# Side-chain swaps in a minibinder against a DUF695 protein

A phenylalanine on a β-strand marked the site studied on the target, a DUF695 domain-containing protein from Bacteroidota. Beside that strand lay a helix bearing both hydrophobic and charged residues. All structures and binding effects were computed rather than measured, and may be mistaken.

Target sequence: MSLFKRLFGKSGVTQPGEPVFPGENFSILKLNMSDGLALATVNKAYENYPNKSFYPFLVGIELEILDKNDSGHPVDTEAARLNQIQDEIETLLRQKHTVHSVARVTRNGTRDILIYIDTPKLIREELNTFFEAILKERQVNFSIQKDASWSAVAGFINL

Starting binder: MISVLQRENFVVVEIERDDGSIAMIYYDIRSNRPQTVKAGNLKVRIERDPERNVIKITITNLDTGRIQEYEYDLNTRKLRLVRER

Backbone model:
């Protein structure tokens, strides 16, 4: 096992070529946000995940929700389609990245998918081809931003 | 830094910052509906002007309030900054 001092966090033993995943501890959170009630599905195993700093790039994908119930959340068939889209995006990203799927948030008619990855390099042509197909059915955007402290998900995983 | 990639039926508006942050917003060029998205600290509004065959792109930095207004000409494939305030 090759160890780098910078990669040694408070706990766990890792090396740059061998990603460590914290397991699964899913929770559903109801959050009152400024734009209404949000429903978040969160993997809380990431709360004390020691290697956050290895994955400083937040990928955000915003998907329009088409078929909603009275509370603004997707009906079952719509949720299945949104989950399928997320699975396909994660598969594409895994071609070049270690992918940590931390949370998905439904609010104000959209679903936000929050993923942390190790590098900002993108498979642009493959993403563009995939999102061209998605754009035929719904509004979509993709973003990647540096967030080494995981501040965007802290309110979800620390609850 | 802003760039626009045009494909047959859509554009990708790409906004890259000095820290390596990238926002990629997909817009169907056949659409007449404006699209507003929030990507981190940016609010981006995209809409087509079909009479001039241009895409209007307005970027508001929510931290500073700075507004940049661009036009992308779908015929010439040229992006220009038309207003900054």
């Amino acid at each position: 096992m090759s160890l780098f001092k910078r990669l040694f966090g408070k706990s766990g033993v890792t090396q740059p070529g061998e990603p460590v995943f914290p397991g699964e501890n899913f929770s559903i959170l109801k959050l009152n946000m400024s734009d209404g009630l949000a429903l978040a599905t969160v993997n809380k195993a990431y709360e004390n995940y020691p290697n956050k700093s290895f994955y400083p790039f937040l990928v955000g994908i915003e998907l329009e929700i088409l078929d909603k119930n009275d509370s603004g959340h997707p009906v079952d068939t719509e949720a299945a389609r949104l989950n399928q889209i997320q699975d396909e995006i994660e598969t594409l990203l895994r071609q070049k990245h270690t992918v940590h799927s931390v949370a998905r948030v439904t609010r104000n008619g959209t679903r936000d998918i929050l993923i942390y990855i190790d590098t900002p390099k993108l498979i642009r042509e493959e993403l563009n081809t995939f999102f061209e197909a998605i754009l035929k059915e719904r509004q979509v955007n993709f973003s990647i931003q540096k967030d080494a402290s995981w501040s965007a998900v802290a309110g979800f995983i620390n609850l | 830094m802003i760039s626009v990639l045009q494909r047959e039926n859509f554009v990708v508006v790409e906004i890259e910052r000095d820290d390596g942050s990238i926002a990629m917003i997909y817009y169907d060029i056949r659409s007449n509906r404006p699209q507003t998205v929030k990507a981190g600290n940016l609010k981006v509004r995209i809409e087509r002007d079909p009479e001039r065959n241009v895409i209007k792109i307005t970027i508001t930095n929510l931290d500073t309030g700075r507004i940049q207004e661009y036009e992308y000409d779908l015929n010439t494939r040229k992006l220009r900054l038309v207003r900054e305030r």

Each design was made from, and compared with, the best one so far, called the reference. All swaps were in the 85-residue binder, and residues numbered above 85 belong to the target.

## The paired strand and its neighbors

Met24→Ser changed a residue in the binder's third strand that lay against target Phe142 and shared a backbone hydrogen bond with it. Against the reference, the variant was predicted to bind more weakly. It could not be placed reliably on the target, perhaps because serine offered too little nonpolar surface to support the strand pairing.

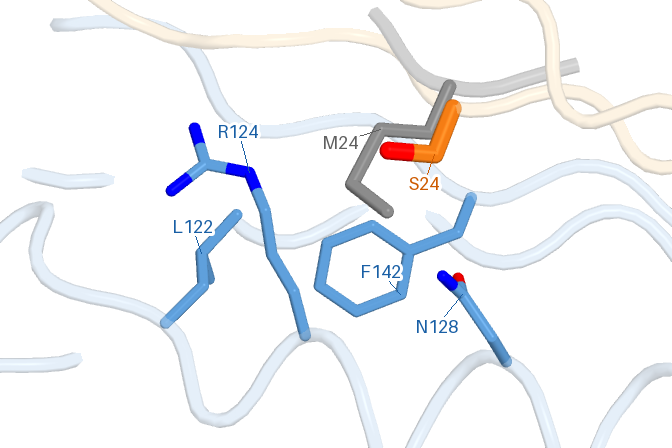
Met24→Ser, overlaid on the earlier pose near target Phe142 and Asn128, with the old side chain gray, the new one orange and target residues blue. These views use one predicted model apiece and draw its polar contacts as dashes; the text counts only contacts that most of the models share.

Glu14→Ser/Ile22→Met/Met24→Gln/Tyr27→Trp altered position 24 again, along with Glu14, salt-bridged to Arg124; Ile22, resting on Leu122 and Ile144; and Tyr27, grazing Leu135. The combination made modelled binding weaker. The backbone pairing survived, but the salt bridge disappeared and binder Ser21 left Gln145. The missing charge pair plausibly contributed, although no swap was isolated.

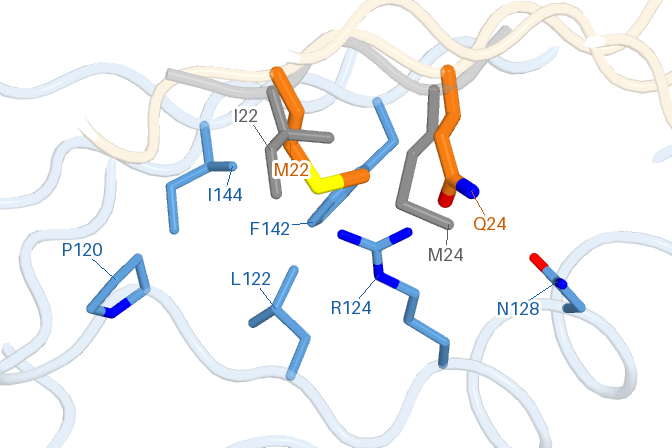
Ile22→Met/Met24→Gln with target Leu122, Phe142 and Ile144.

Lys38→Asp/Ala39→Thr involved fourth-strand residues that only brushed the target, the first at its Glu62 and the second at Ser143 and Gln145. The prediction was essentially unaltered binding, and the reference stayed. Asp38 remained marginal and Thr39 made no lasting contact, suggesting that both lay outside the working interface.

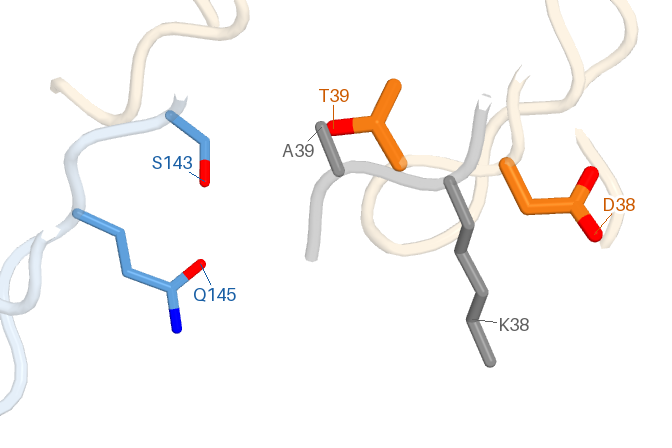
Lys38→Asp/Ala39→Thr with target Ser143 and Gln145.

In Ile22→Leu/Ile25→Lys, the first isoleucine had touched Leu122 and Ile144, while the second had scarcely reached Asn141. As a result of these swaps, predicted affinity was lost. Leu22 kept only Ile144, and Lys25 settled against Asn141. Either the reduced packing or the new charge on the paired strand could have been responsible.

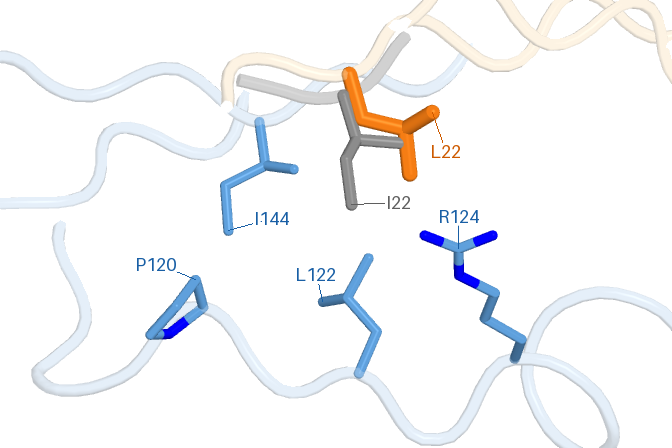
Ile22→Leu with target Leu122, Arg124 and Ile144.

## Aromatic residues facing the helix

Ile22→Val/Tyr26→Lys shortened the side chain beside Leu122 and Ile144 and replaced a tyrosine that hydrogen-bonded to Asn128 and nestled against Phe131 and Leu135. The computed consequence was that binding worsened greatly. No dependable binding arrangement emerged. Putting a charge in place of a ring on that hydrophobic patch was a likely cause, though valine may have added to it.

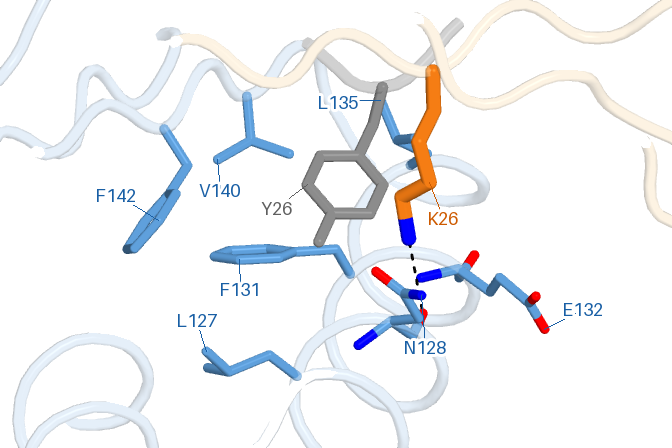
Tyr26→Lys with target Asn128, Phe131 and Leu135.

Phe10→Leu/Ala39→Val replaced a ring lying on Glu132 and Leu135, and the alanine near Ser143 and Gln145. By prediction, this variant might well bind as tightly as the reference, which was retained. Leu10 kept only Glu132, Val39 made no stable contact, and binder Ile22 left Leu122. New contacts from binder Arg7 to Asn128 and Thr129 may have compensated.

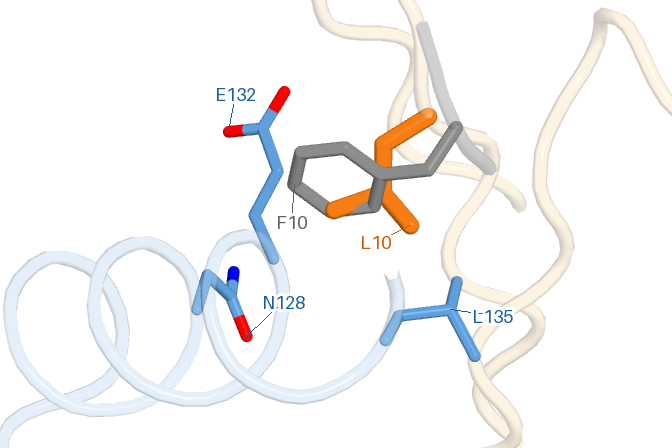
Phe10→Leu with target Glu132 and Leu135.

## Across the face of the sheet

Ile22→Leu/Ala23→Ile changed the partner of Leu122 and Ile144, plus an alanine that skimmed Phe142 and Ser143. Variant and reference were predicted to bind about equally, so neither swap was kept. Leu22 held Ile144 but not Leu122, Ile23 met Ser143, and binder Arg33 formed a salt bridge with target Glu64. Gains and losses apparently balanced.

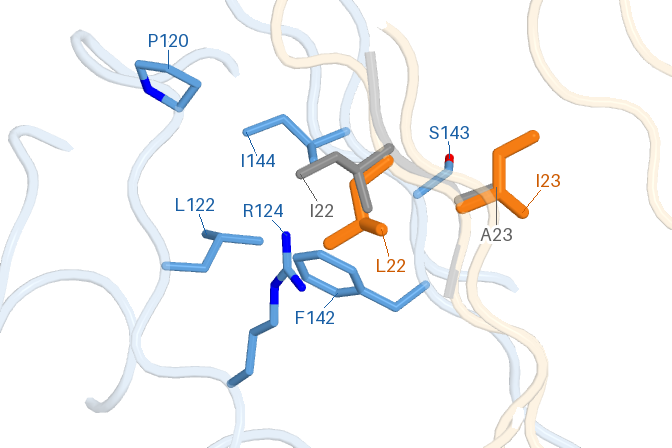
Ile22→Leu/Ala23→Ile with target Leu122, Ser143 and Ile144.

Ile22→Leu/Gln35→Asn combined the same leucine swap with the shortening of a glutamine that leaned on Gln139. This made predicted binding stronger, and the design became the reference. Leu22 contacted Arg124 and Ile144, Asn35 added a hydrogen bond to Asn141, and binder Arg33 again paired with target Glu64. Because leucine had brought no gain in earlier combinations, the shorter amide seemed the likelier contributor.

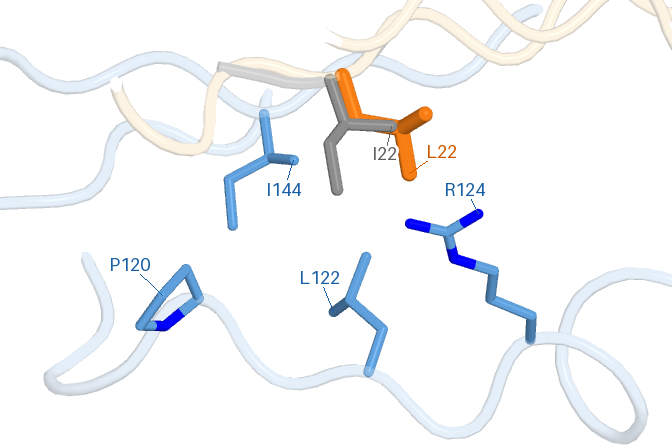
Ile22→Leu with target Pro120, Arg124 and Ile144.

Phe10→Tyr/Ala23→Val/Val37→Thr/Lys78→Glu spanned the sheet. Phe10 had covered Glu132 and Leu135, Ala23 had grazed Phe142 and Ser143, Val37 had rested on Asn141, and Lys78 had lacked a regular partner. The calculation indicated improved binding, and all four swaps were carried forward. Tyr10 hydrogen-bonded to target Glu132 and Thr37 to target Glu62, while Val23 and Glu78 stayed peripheral. Binder Ile25, Asp28 and Arg33 gained packing, though Tyr26 lost a backbone bond to Asn141. Hydroxyls that reached carboxylates without sacrificing packing offered a plausible explanation.

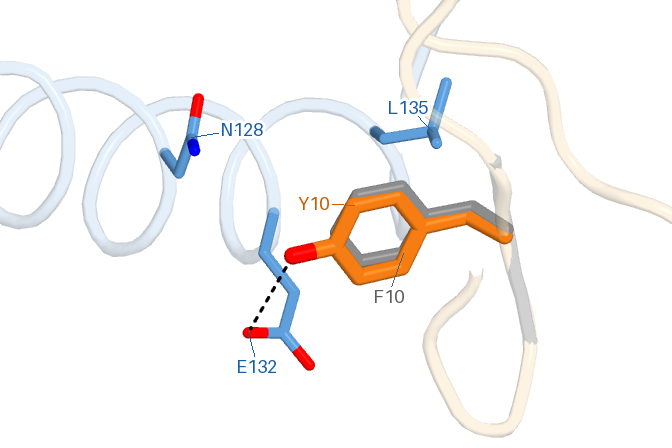
Phe10→Tyr with target Asn128, Glu132 and Leu135.

## The hydrophobic patch and its polar surroundings

Tyr26→Leu/Ala39→Leu exchanged the tyrosine contacting Asn128, Phe131, Leu135 and Val140, and the alanine bordering Ser143 and Gln145. With these swaps, much of the predicted affinity was lost. The binder had no well-defined position on the target. Since position 39 had tolerated other residues, loss of the ring and its hydroxyl was the stronger suspect.

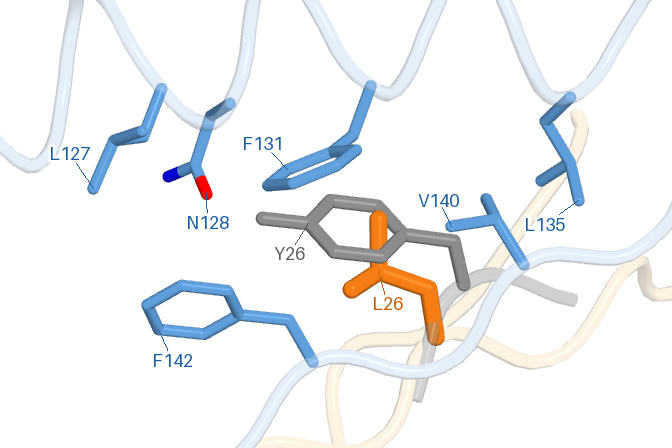
Tyr26→Leu with target Asn128, Phe131, Leu135 and Val140.

Arg33→Gln/Thr37→Lys replaced the residues bonded to target Glu64 and Glu62, respectively. The modelled consequence was that binding worsened. Lys37 formed a salt bridge with target Glu62 and a hydrogen bond with Ser143, but Gln33 lost the arginine's salt bridge and binder Asn35 slipped off Gln139. The new bonds apparently did not repay those losses.

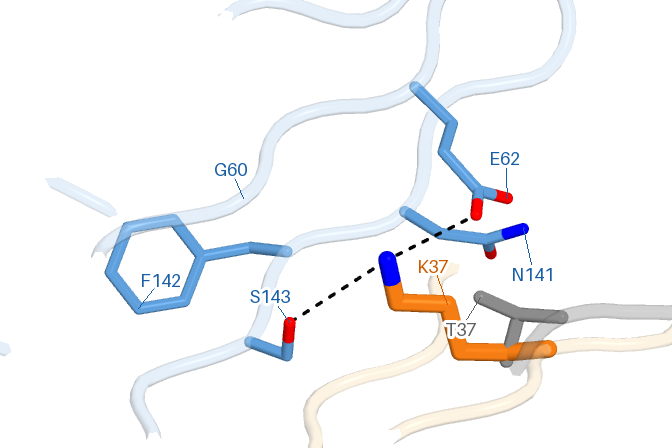
Thr37→Lys with target Glu62, Asn141 and Ser143.

Met24→Ser/Asn35→Gln altered the methionine on Phe142 and the asparagine bonded to Asn141. As computed, this variant might well bind less tightly than the reference. Ser24 still paired with Phe142, but Gln35 lacked the bond to Asn141. The binder shifted, shedding contacts at its Tyr10 and Leu22 and touching the target's N-terminal segment. Either swap could have loosened the original alignment.

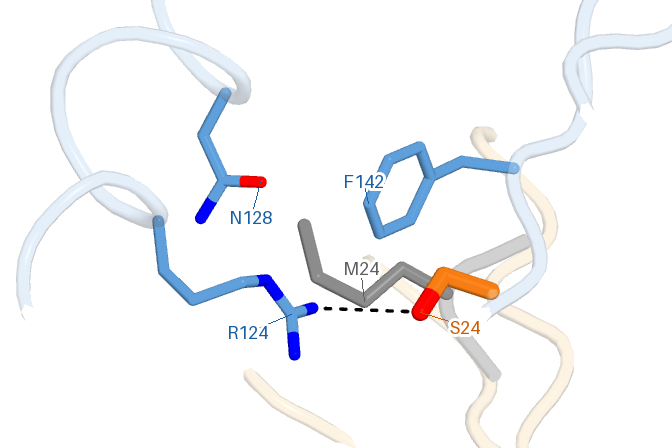
Met24→Ser with target Arg124, Asn128 and Phe142.

Before Ser21→Ala/Tyr26→Phe/Arg33→Gln/Thr36→Arg, Ser21 had touched Gln145, Tyr26 had bonded to Asn128, Arg33 had paired with target Glu64, and Thr36 had grazed target Glu62 and Asn141. Relative to the reference, the variant was expected to bind more weakly. Ala21 and Arg36 preserved their predecessors' contacts. Phe26 stayed on the hydrophobic patch but lost Asn128, and Gln33 disengaged, so either missing polar bond may have mattered.

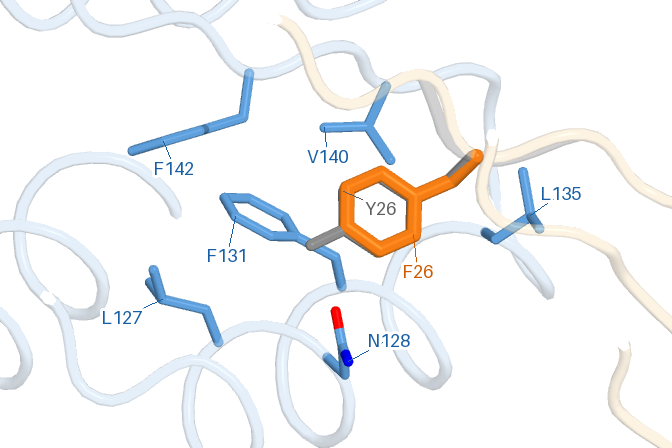
Tyr26→Phe with target Asn128, Phe131 and Leu135.

## Along the third strand

Glu14→Asp/Gly20→Glu shortened the partner of Arg124 and added a side chain where glycine had made no consistent contact. The pair made computed binding stronger and entered the reference. Asp14 kept the salt bridge and Glu20 lay against target Phe57 and Pro120, while binder Ile25 eased off Asn141. The wider footprint may have supplied the gain, although the swaps were not separated.

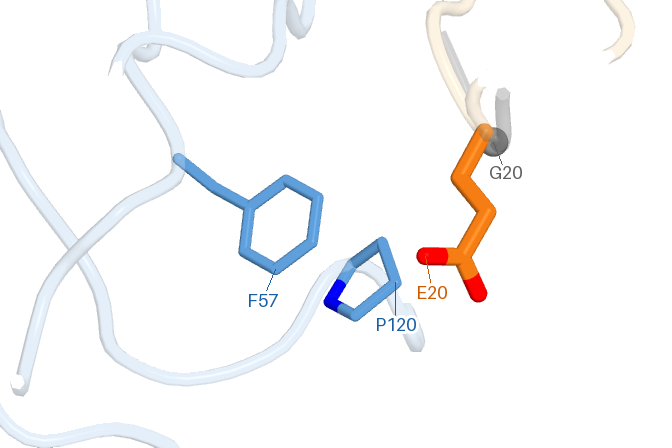
Gly20→Glu with target Phe57 and Pro120.

Ile25→Pro changed a residue that now only brushed Asn141. The prediction was improved binding, and the swap was kept. Pro25 itself hardly touched the target, but binder Tyr26 gained a backbone hydrogen bond with Val140, and Ser21 bonded to the backbone of Lys146. Proline often disrupts strands, yet here its rigidity may have held the backbone in a shape suited to pairing.

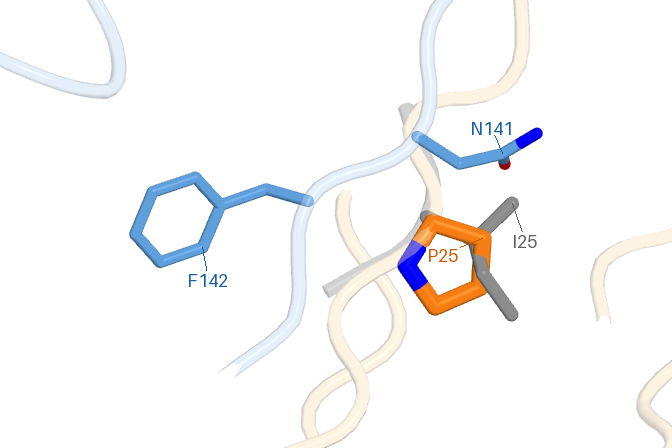
Ile25→Pro with target Asn141 and Phe142.

## The assembled interface

This last design was the best overall, with a confidently modelled interface and far better predicted binding than the start. It carried Phe10→Tyr/Glu14→Asp/Gly20→Glu/Ile22→Leu/Ala23→Val/Ile25→Pro/Gln35→Asn/Val37→Thr/Lys78→Glu.

Final binder: MISVLQRENYVVVDIERDDESLVMPYYDIRSNRPNTTKAGNLKVRIERDPERNVIKITITNLDTGRIQEYEYDLNTRELRLVRER

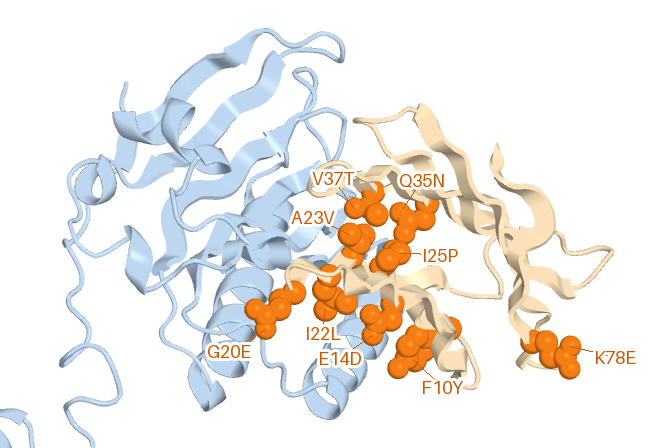
The final complex, with the target pale blue, the binder pale orange and side chains that differ from the start as orange spheres.

The predictions favored a binder strand pairing through positions 22, 24 and 26 with target Ile144, Phe142 and Val140. It suited this site to have leucine at 22, methionine at 24, proline at 25, and a tyrosine at 26 that covered the hydrophobic patch while bonding to Asn128.

Around that core, mostly on the evidence of combined swaps, the favored binders had an acid at 14 for Arg124, arginine at 33 for target Glu64, asparagine at 35 for Asn141, hydroxyls at 10 and 37 for target glutamates, and glutamate at 20 beside target Phe57. Positions 38 and 39 seemed to offer little. The predictions argued against serine at 24, nonaromatic residues at 26, and combinations that surrendered the salt bridges at 14 or 33.